A nanobody against the helical face and N-terminal strand of RecJ

The site on bacterial RecJ, an exonuclease specific for single-stranded DNA, posed a problem of mixed chemistry. Its helices set leucines and valines beside glutamates, so a binder had to cover hydrocarbon without stranding a carboxylate, while an N-terminal strand offered backbone hydrogen bonds. All structures and outcomes here were computed, with each modelled interface scored, and none was measured.

Target sequence: MTRVLTDRDTGDETLALYAPLDVLAWRYEQLEQAGYPVLVALELAENPGVDLHRACEMLGNGASVEDAVRILV

Starting nanobody: QVQLVESGGRLVQTGGSLRLSCAASGDTSRINNMGWFRQAPGKEREFVAAIFLSSGSTYYADSVAGRFTISRDNAKNTVALQMNSLKPEDTAIYYCAALALSESGRLYEYWGQGTQVTVSS

Numbering runs sequentially along each chain and follows no antibody scheme. At the start, the nanobody's CDR1 asparagines hydrogen-bonded to target Glu43, CDR2 lay against Leu42, Glu46 and the strand, and CDR3 reached Leu39 and Val40. Each mutant was made from, and compared with, the best design so far, and replacements were kept only where stated.

N32Y+L53W+T58R came out behind in the prediction, with no reliable pose. Binder Asn32 had hydrogen-bonded to target Glu43 and Thr58 to the backbone of Val4, while Leu53 had no stable contact. The three larger side chains may have been hard to accommodate, but none could be singled out.

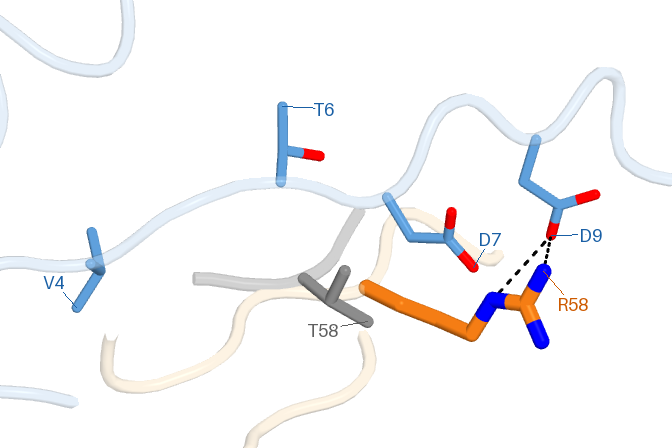
T58R near target Val4, Thr6, Asp7 and Asp9, with the old side chain gray, the new one orange and target residues blue. These views use one predicted model apiece and draw its polar contacts as dashes; the text counts only contacts that most of the models share.

G56Y+L99K was far inferior by the score and could not be docked with confidence. In CDR3, Leu99 had rested on target Leu39, Val40 and Glu43. Lysine might pair with the glutamate, but would plausibly bury its charge against the other two. Tyrosine also added bulk where Gly56 had grazed the target strand.

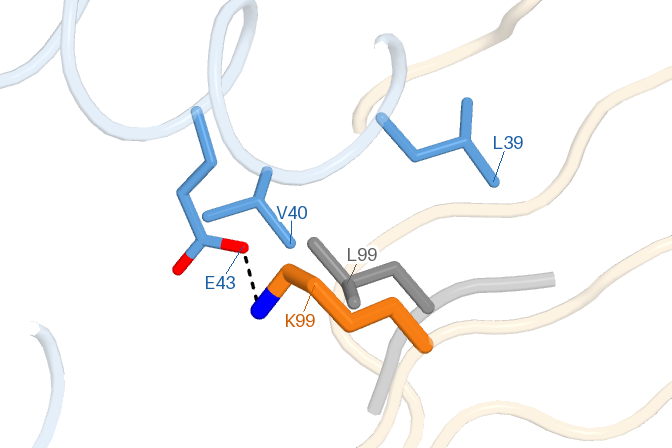
L99K with target Leu39, Val40 and Glu43.

L53I+G105F+R106Y was expected to be a much weaker binder, and its placement was uncertain. It removed the like-charge pairing of binder Arg106 with target Arg70, but also put a ring where Gly105 had skimmed Val69 and Arg70. Crowding or altered CDR3 shape may have outweighed any electrostatic relief.

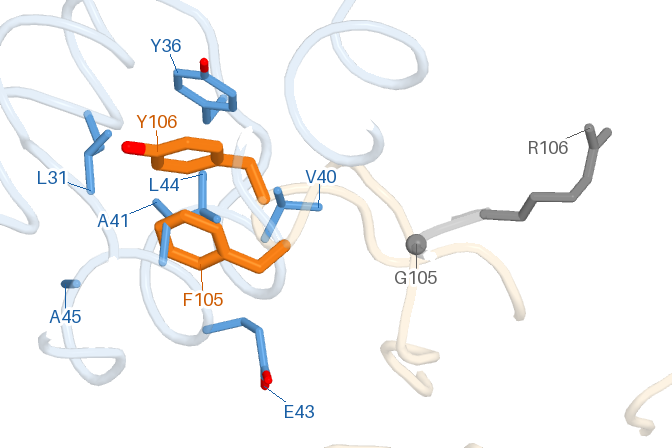
R106Y and G105F laid onto the earlier pose, near target Val40, Glu43 and Leu44.

F52V+S57T+G105F was predicted to destabilize the complex greatly, leaving no dependable pose. Binder Phe52 had covered target Leu42, Glu43 and Glu46, whereas Ser57 made only glancing contact. G105F recurred from the previous mutant, which made it a suspect without isolating it.

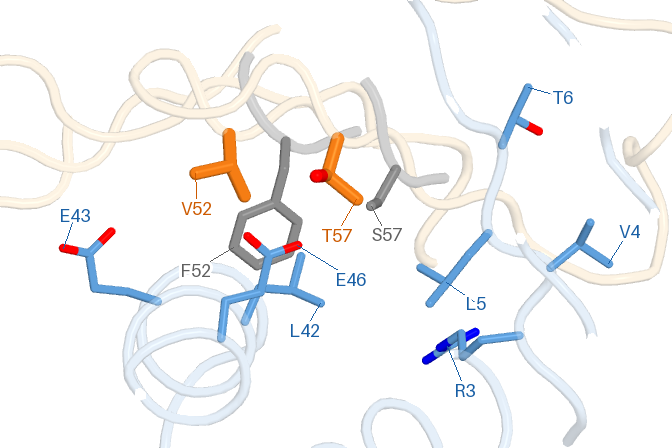
S57T and F52V with target Arg3 to Thr6, Leu42, Glu43 and Glu46.

G35S+S57F+S104Y left the score essentially unchanged. The new Phe57 in CDR2 settled on target Leu21, Leu24 and Ala25, while Ser35 and Tyr104 stayed marginal. The pose moved, and binder Asn33 lost its hold on Leu39, so the added nonpolar contact may have been offset elsewhere.

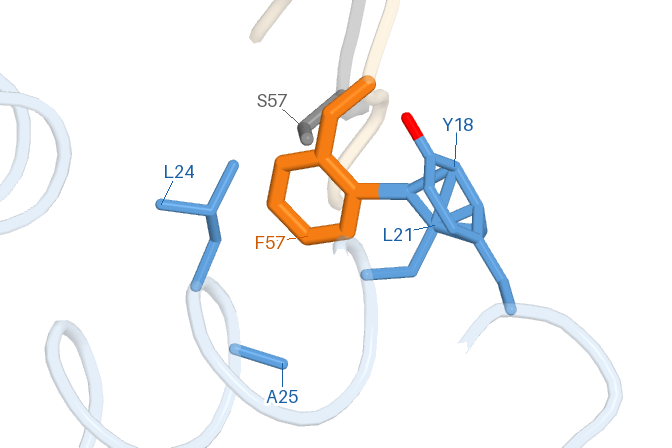
S57F near target Tyr18, Leu21, Leu24 and Ala25, with the old binder laid onto the new pose.

F52V+S54A was predicted to strengthen binding and became the best design so far. Binder Val52 kept only Glu46 of the phenylalanine's three target partners. Position 54 lost its backbone hydrogen bond to Arg8, and Asn33 its bond to Glu43, but Ser55 gained one to Glu46. Smaller side chains may have let CDR2 present its hydroxyls to that carboxylate. F52V was evidently tolerable without S57T and G105F.

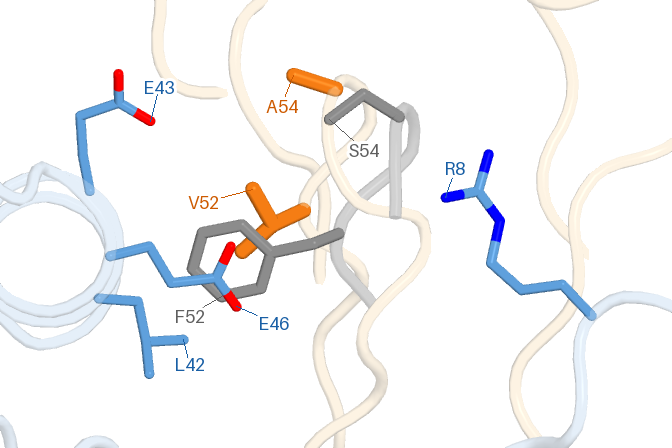
F52V and S54A with target Arg8, Leu42, Glu43 and Glu46.

L99H alone came out far behind in the prediction, with no convincing pose. Binder Leu99 had bridged target Leu39, Val40 and the side chain of Glu43, and a polar, flat imidazole probably suited that surface poorly. Together with the lysine mutant, this suggested a need for an aliphatic side chain here.

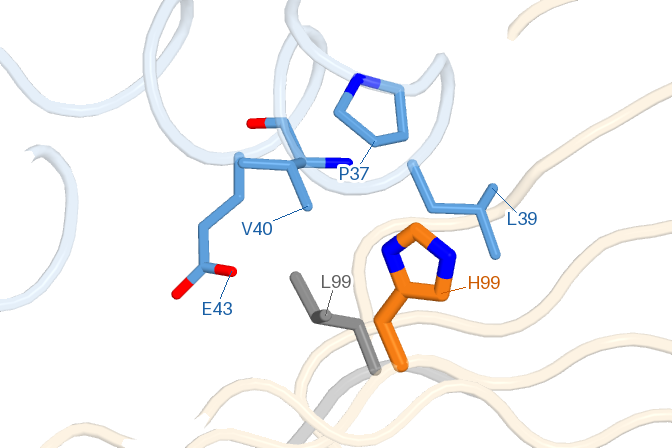
L99H with target Pro37, Leu39, Val40 and Glu43.

G35A+S57N+L107F was superior by the score and was carried forward. Binder Leu107 had touched target Val40 and Val69, and phenylalanine also reached Val65 and Glu66. Asn57 preserved the hydrogen bond that Ser57 by then made to Glu46 and added packing on it and Leu21, while Ala35 only brushed Leu39. Broader coverage at 57 and 107 plausibly outweighed the loss of two framework contacts and a backbone bond to Val4.

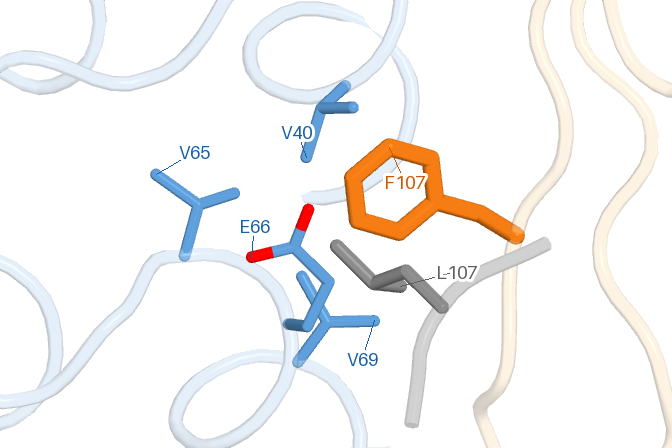
L107F with target Val40, Val65, Glu66 and Val69.

N33T+S55T+E109L was predicted to weaken binding sharply. Binder Asn33 had lain against target Leu39 and hydrogen-bonded to its backbone, whereas the shorter threonine bonded to Glu43 in a shifted pose. Thr55 retained the Glu46 bond and Leu109 remained peripheral. Losing the Leu39 anchor may have mattered most, and a new salt bridge from binder Arg106 to Glu66 did not compensate.

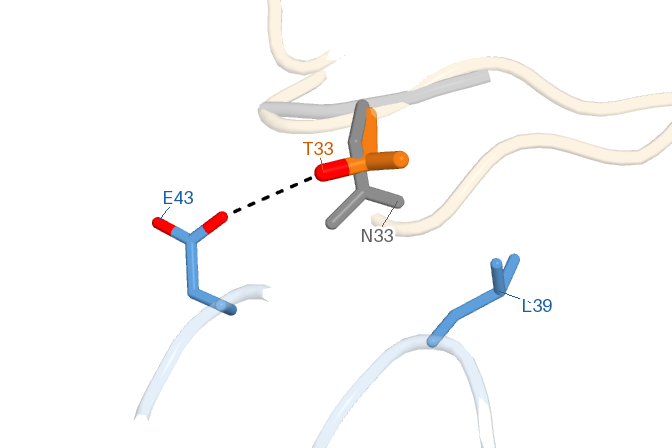
N33T with target Leu39 and Glu43, the old binder laid onto the new pose.

A97I+F107M was inferior by the score. In CDR3, Ile97 made firmer contact with target Leu39 than alanine had, but Met107 reached only Val40 and Val69, giving up Val65 and Glu66. The pose shifted and binder Leu99 left Glu43. A flexible chain apparently covered this patch less well than a ring.

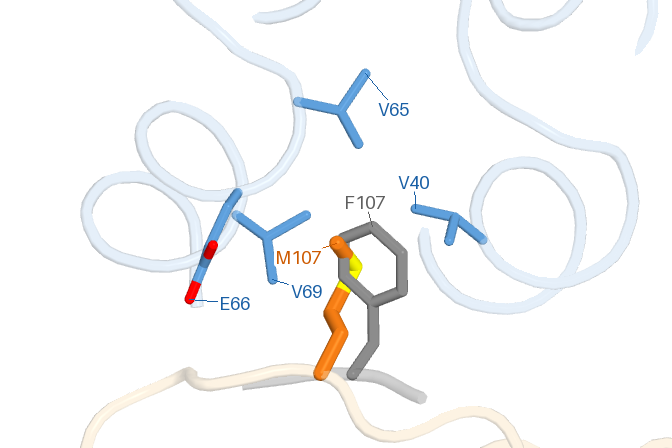
F107M with target Val40, Val65, Glu66 and Val69.

N32V+N33F+F107L was predicted to destabilize the complex severely, and no trustworthy pose emerged. It removed both CDR1 amides, which had bonded to target Glu43 and the Leu39 backbone, along with the ring at 107. Nonpolar side chains could not have supplied those hydrogen bonds.

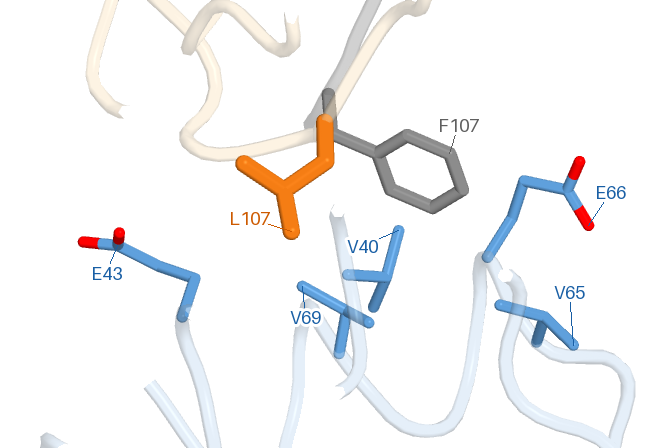
F107L laid onto the earlier pose, with target Val40, Glu43, Val65, Glu66 and Val69.

N32Q+N57D was expected to be a far weaker binder. Its Gln32 still touched target Glu43 but no longer hydrogen-bonded to it. Asp57 formed a salt bridge with Arg3, yet lost the Leu21 contact and faced Glu46 with a like charge in place of a hydrogen bond. Repulsion may have contributed to the altered pose, in which binder Phe107 slipped off Val65 and Glu66.

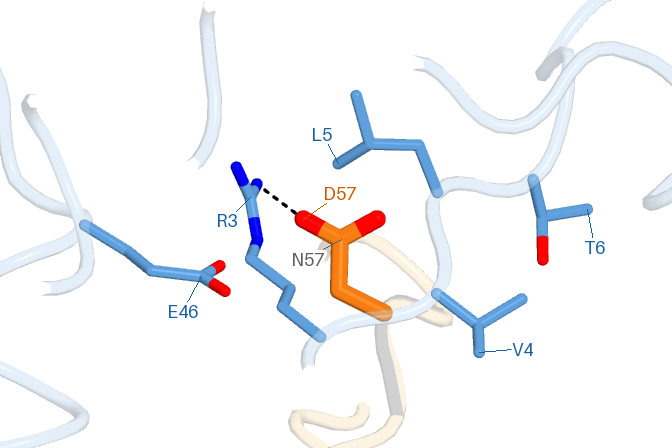
N57D with target Arg3 to Thr6 and Glu46, the old binder laid onto the new pose.

A35G+F107L+E109K fell far behind in the prediction. The pose changed, and binder Leu107 held only target Val40 and Val69, while Gly35 and Lys109 lost their predecessors' light contacts around Leu39. The smaller footprint at 107 echoed the methionine mutant, although the other replacements may have shared the cost.

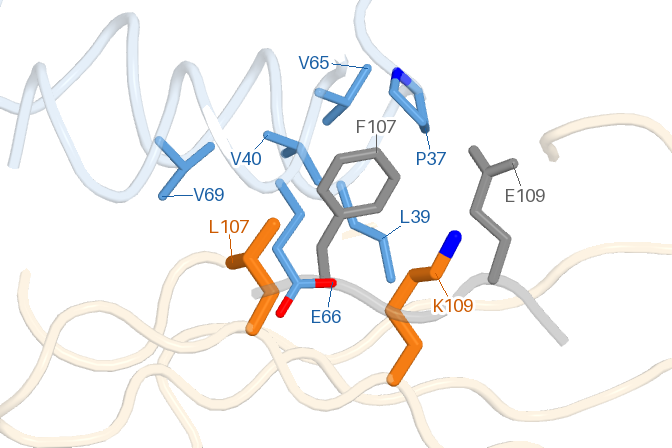
F107L and E109K with target Pro37, Leu39, Val40, Val65, Glu66 and Val69.

A50Y+F107Y was predicted to weaken binding greatly and had no well-defined pose. Binder Ala50 had only grazed target Leu42, but there may have been no room for a ring. Tyrosine at 107 would also have brought a hydroxyl to a valine-rich patch. Either could have been responsible.

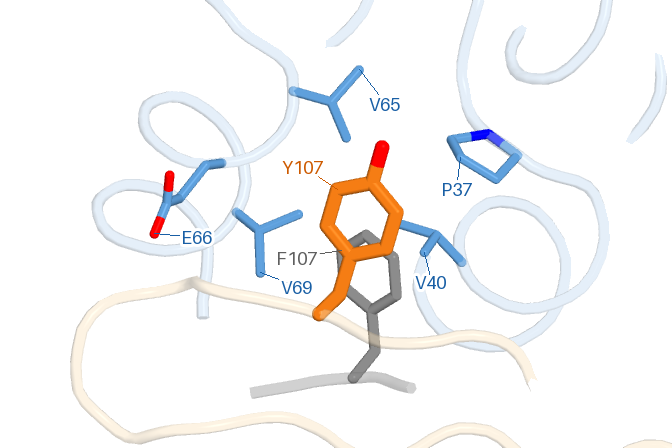
F107Y with target Pro37, Val40, Val65, Glu66 and Val69.

N57L+Y59N was markedly inferior by the score, with its placement unresolved. Binder Asn57 and Tyr59 had both hydrogen-bonded to target Glu46, and the tyrosine had also covered Ala25 and Leu42. Leucine could not donate a side-chain hydrogen bond, and asparagine probably lacked the ring's reach.

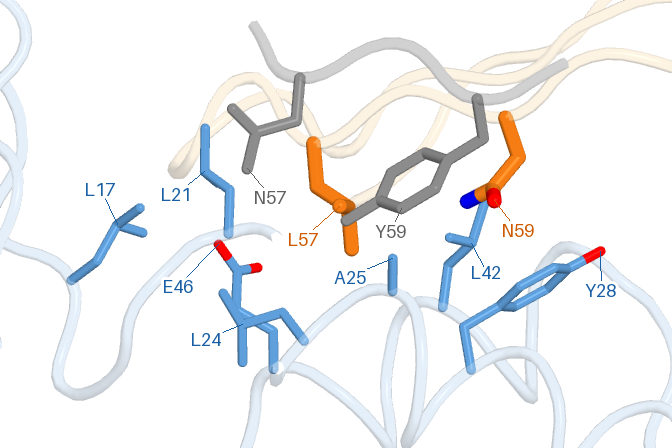
Y59N and N57L near target Leu21, Ala25, Leu42 and Glu46.

S55H+N57L came out behind in the prediction. Binder His55 bonded to the backbone of target Leu15 and lay against Leu15 and Leu17, while Leu57 met Thr6, Leu17 and Leu21. Asn33 regained its bond to Glu43. Both replaced positions had abandoned Glu46, however, suggesting that the new contacts were a poor trade. With Tyr59 retained, this N57L mutant still had a defined pose.

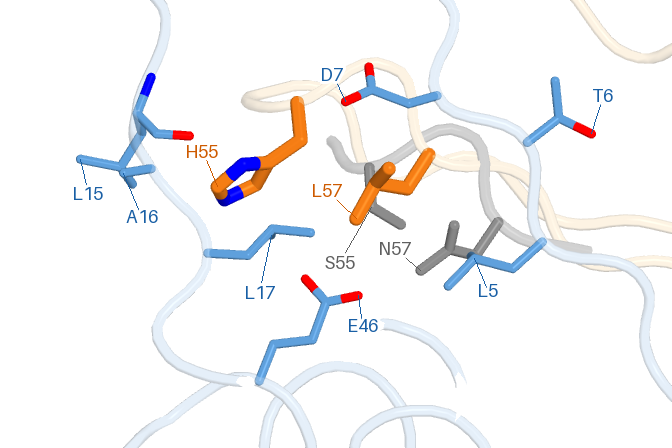
N57L and S55H near target Thr6, Leu15, Leu17 and Glu46.

S104Y alone was predicted to stabilize the complex and was kept. Like the serine, binder Tyr104 scarcely reached target Arg70, so its own contacts did not explain the gain. Elsewhere, binder Phe47 met Val4, Ile51 met Asp9, and Gly56 formed a backbone bond with Asp9. The effect may have been indirect and dependent on context, since the earlier mutant containing S104Y had shown no net change.

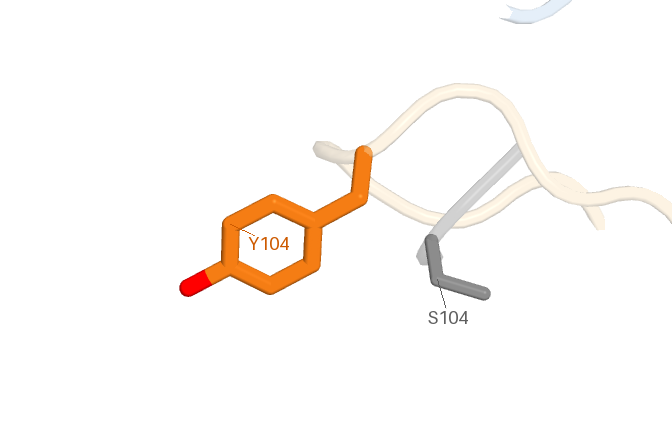
S104Y, with no target residue close enough to be drawn.

The best design overall carried G35A+F52V+S54A+S57N+S104Y+L107F. It had a confidently modelled interface and was expected to be a much stronger binder than the starting nanobody.

Final nanobody: QVQLVESGGRLVQTGGSLRLSCAASGDTSRINNMAWFRQAPGKEREFVAAIVLASGNTYYADSVAGRFTISRDNAKNTVALQMNSLKPEDTAIYYCAALALSEYGRFYEYWGQGTQVTVSS

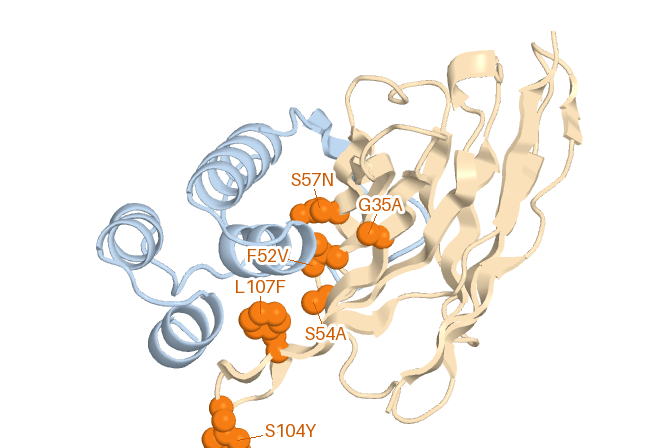
The final complex, with the target pale blue, the binder pale orange and side chains that differ from the start as orange spheres.

The predictions favored neutral hydrogen-bond donors at the target's two central glutamates: binder Asn32 and Asn33 at Glu43, with Asn33 also holding the Leu39 backbone, and Ser55, Asn57 and Tyr59 around Glu46, with a small Val52 alongside. For the nonpolar surfaces they favored Leu99 over target Leu39 and Val40, Phe107 across Val40, Val65, Glu66 and Val69, and framework Phe37 and Phe47 on Val38. Tyrosine was preferred to serine at 104, for unclear reasons. Binder Gly56, Thr58, Tyr60 and Asp62 paired through their backbones with target Asp9, Asp7, Leu5 and Arg3, although this register differed from the starting one and deserved caution.

The clearest thing to avoid was a polar side chain at binder position 99. On evidence from combined replacements, the predictions also disfavored an acid beside target Glu46, trading away its hydrogen-bond partners, replacing the CDR1 asparagines, shrinking Phe107, and placing rings at Ala50, Gly56 or Gly105.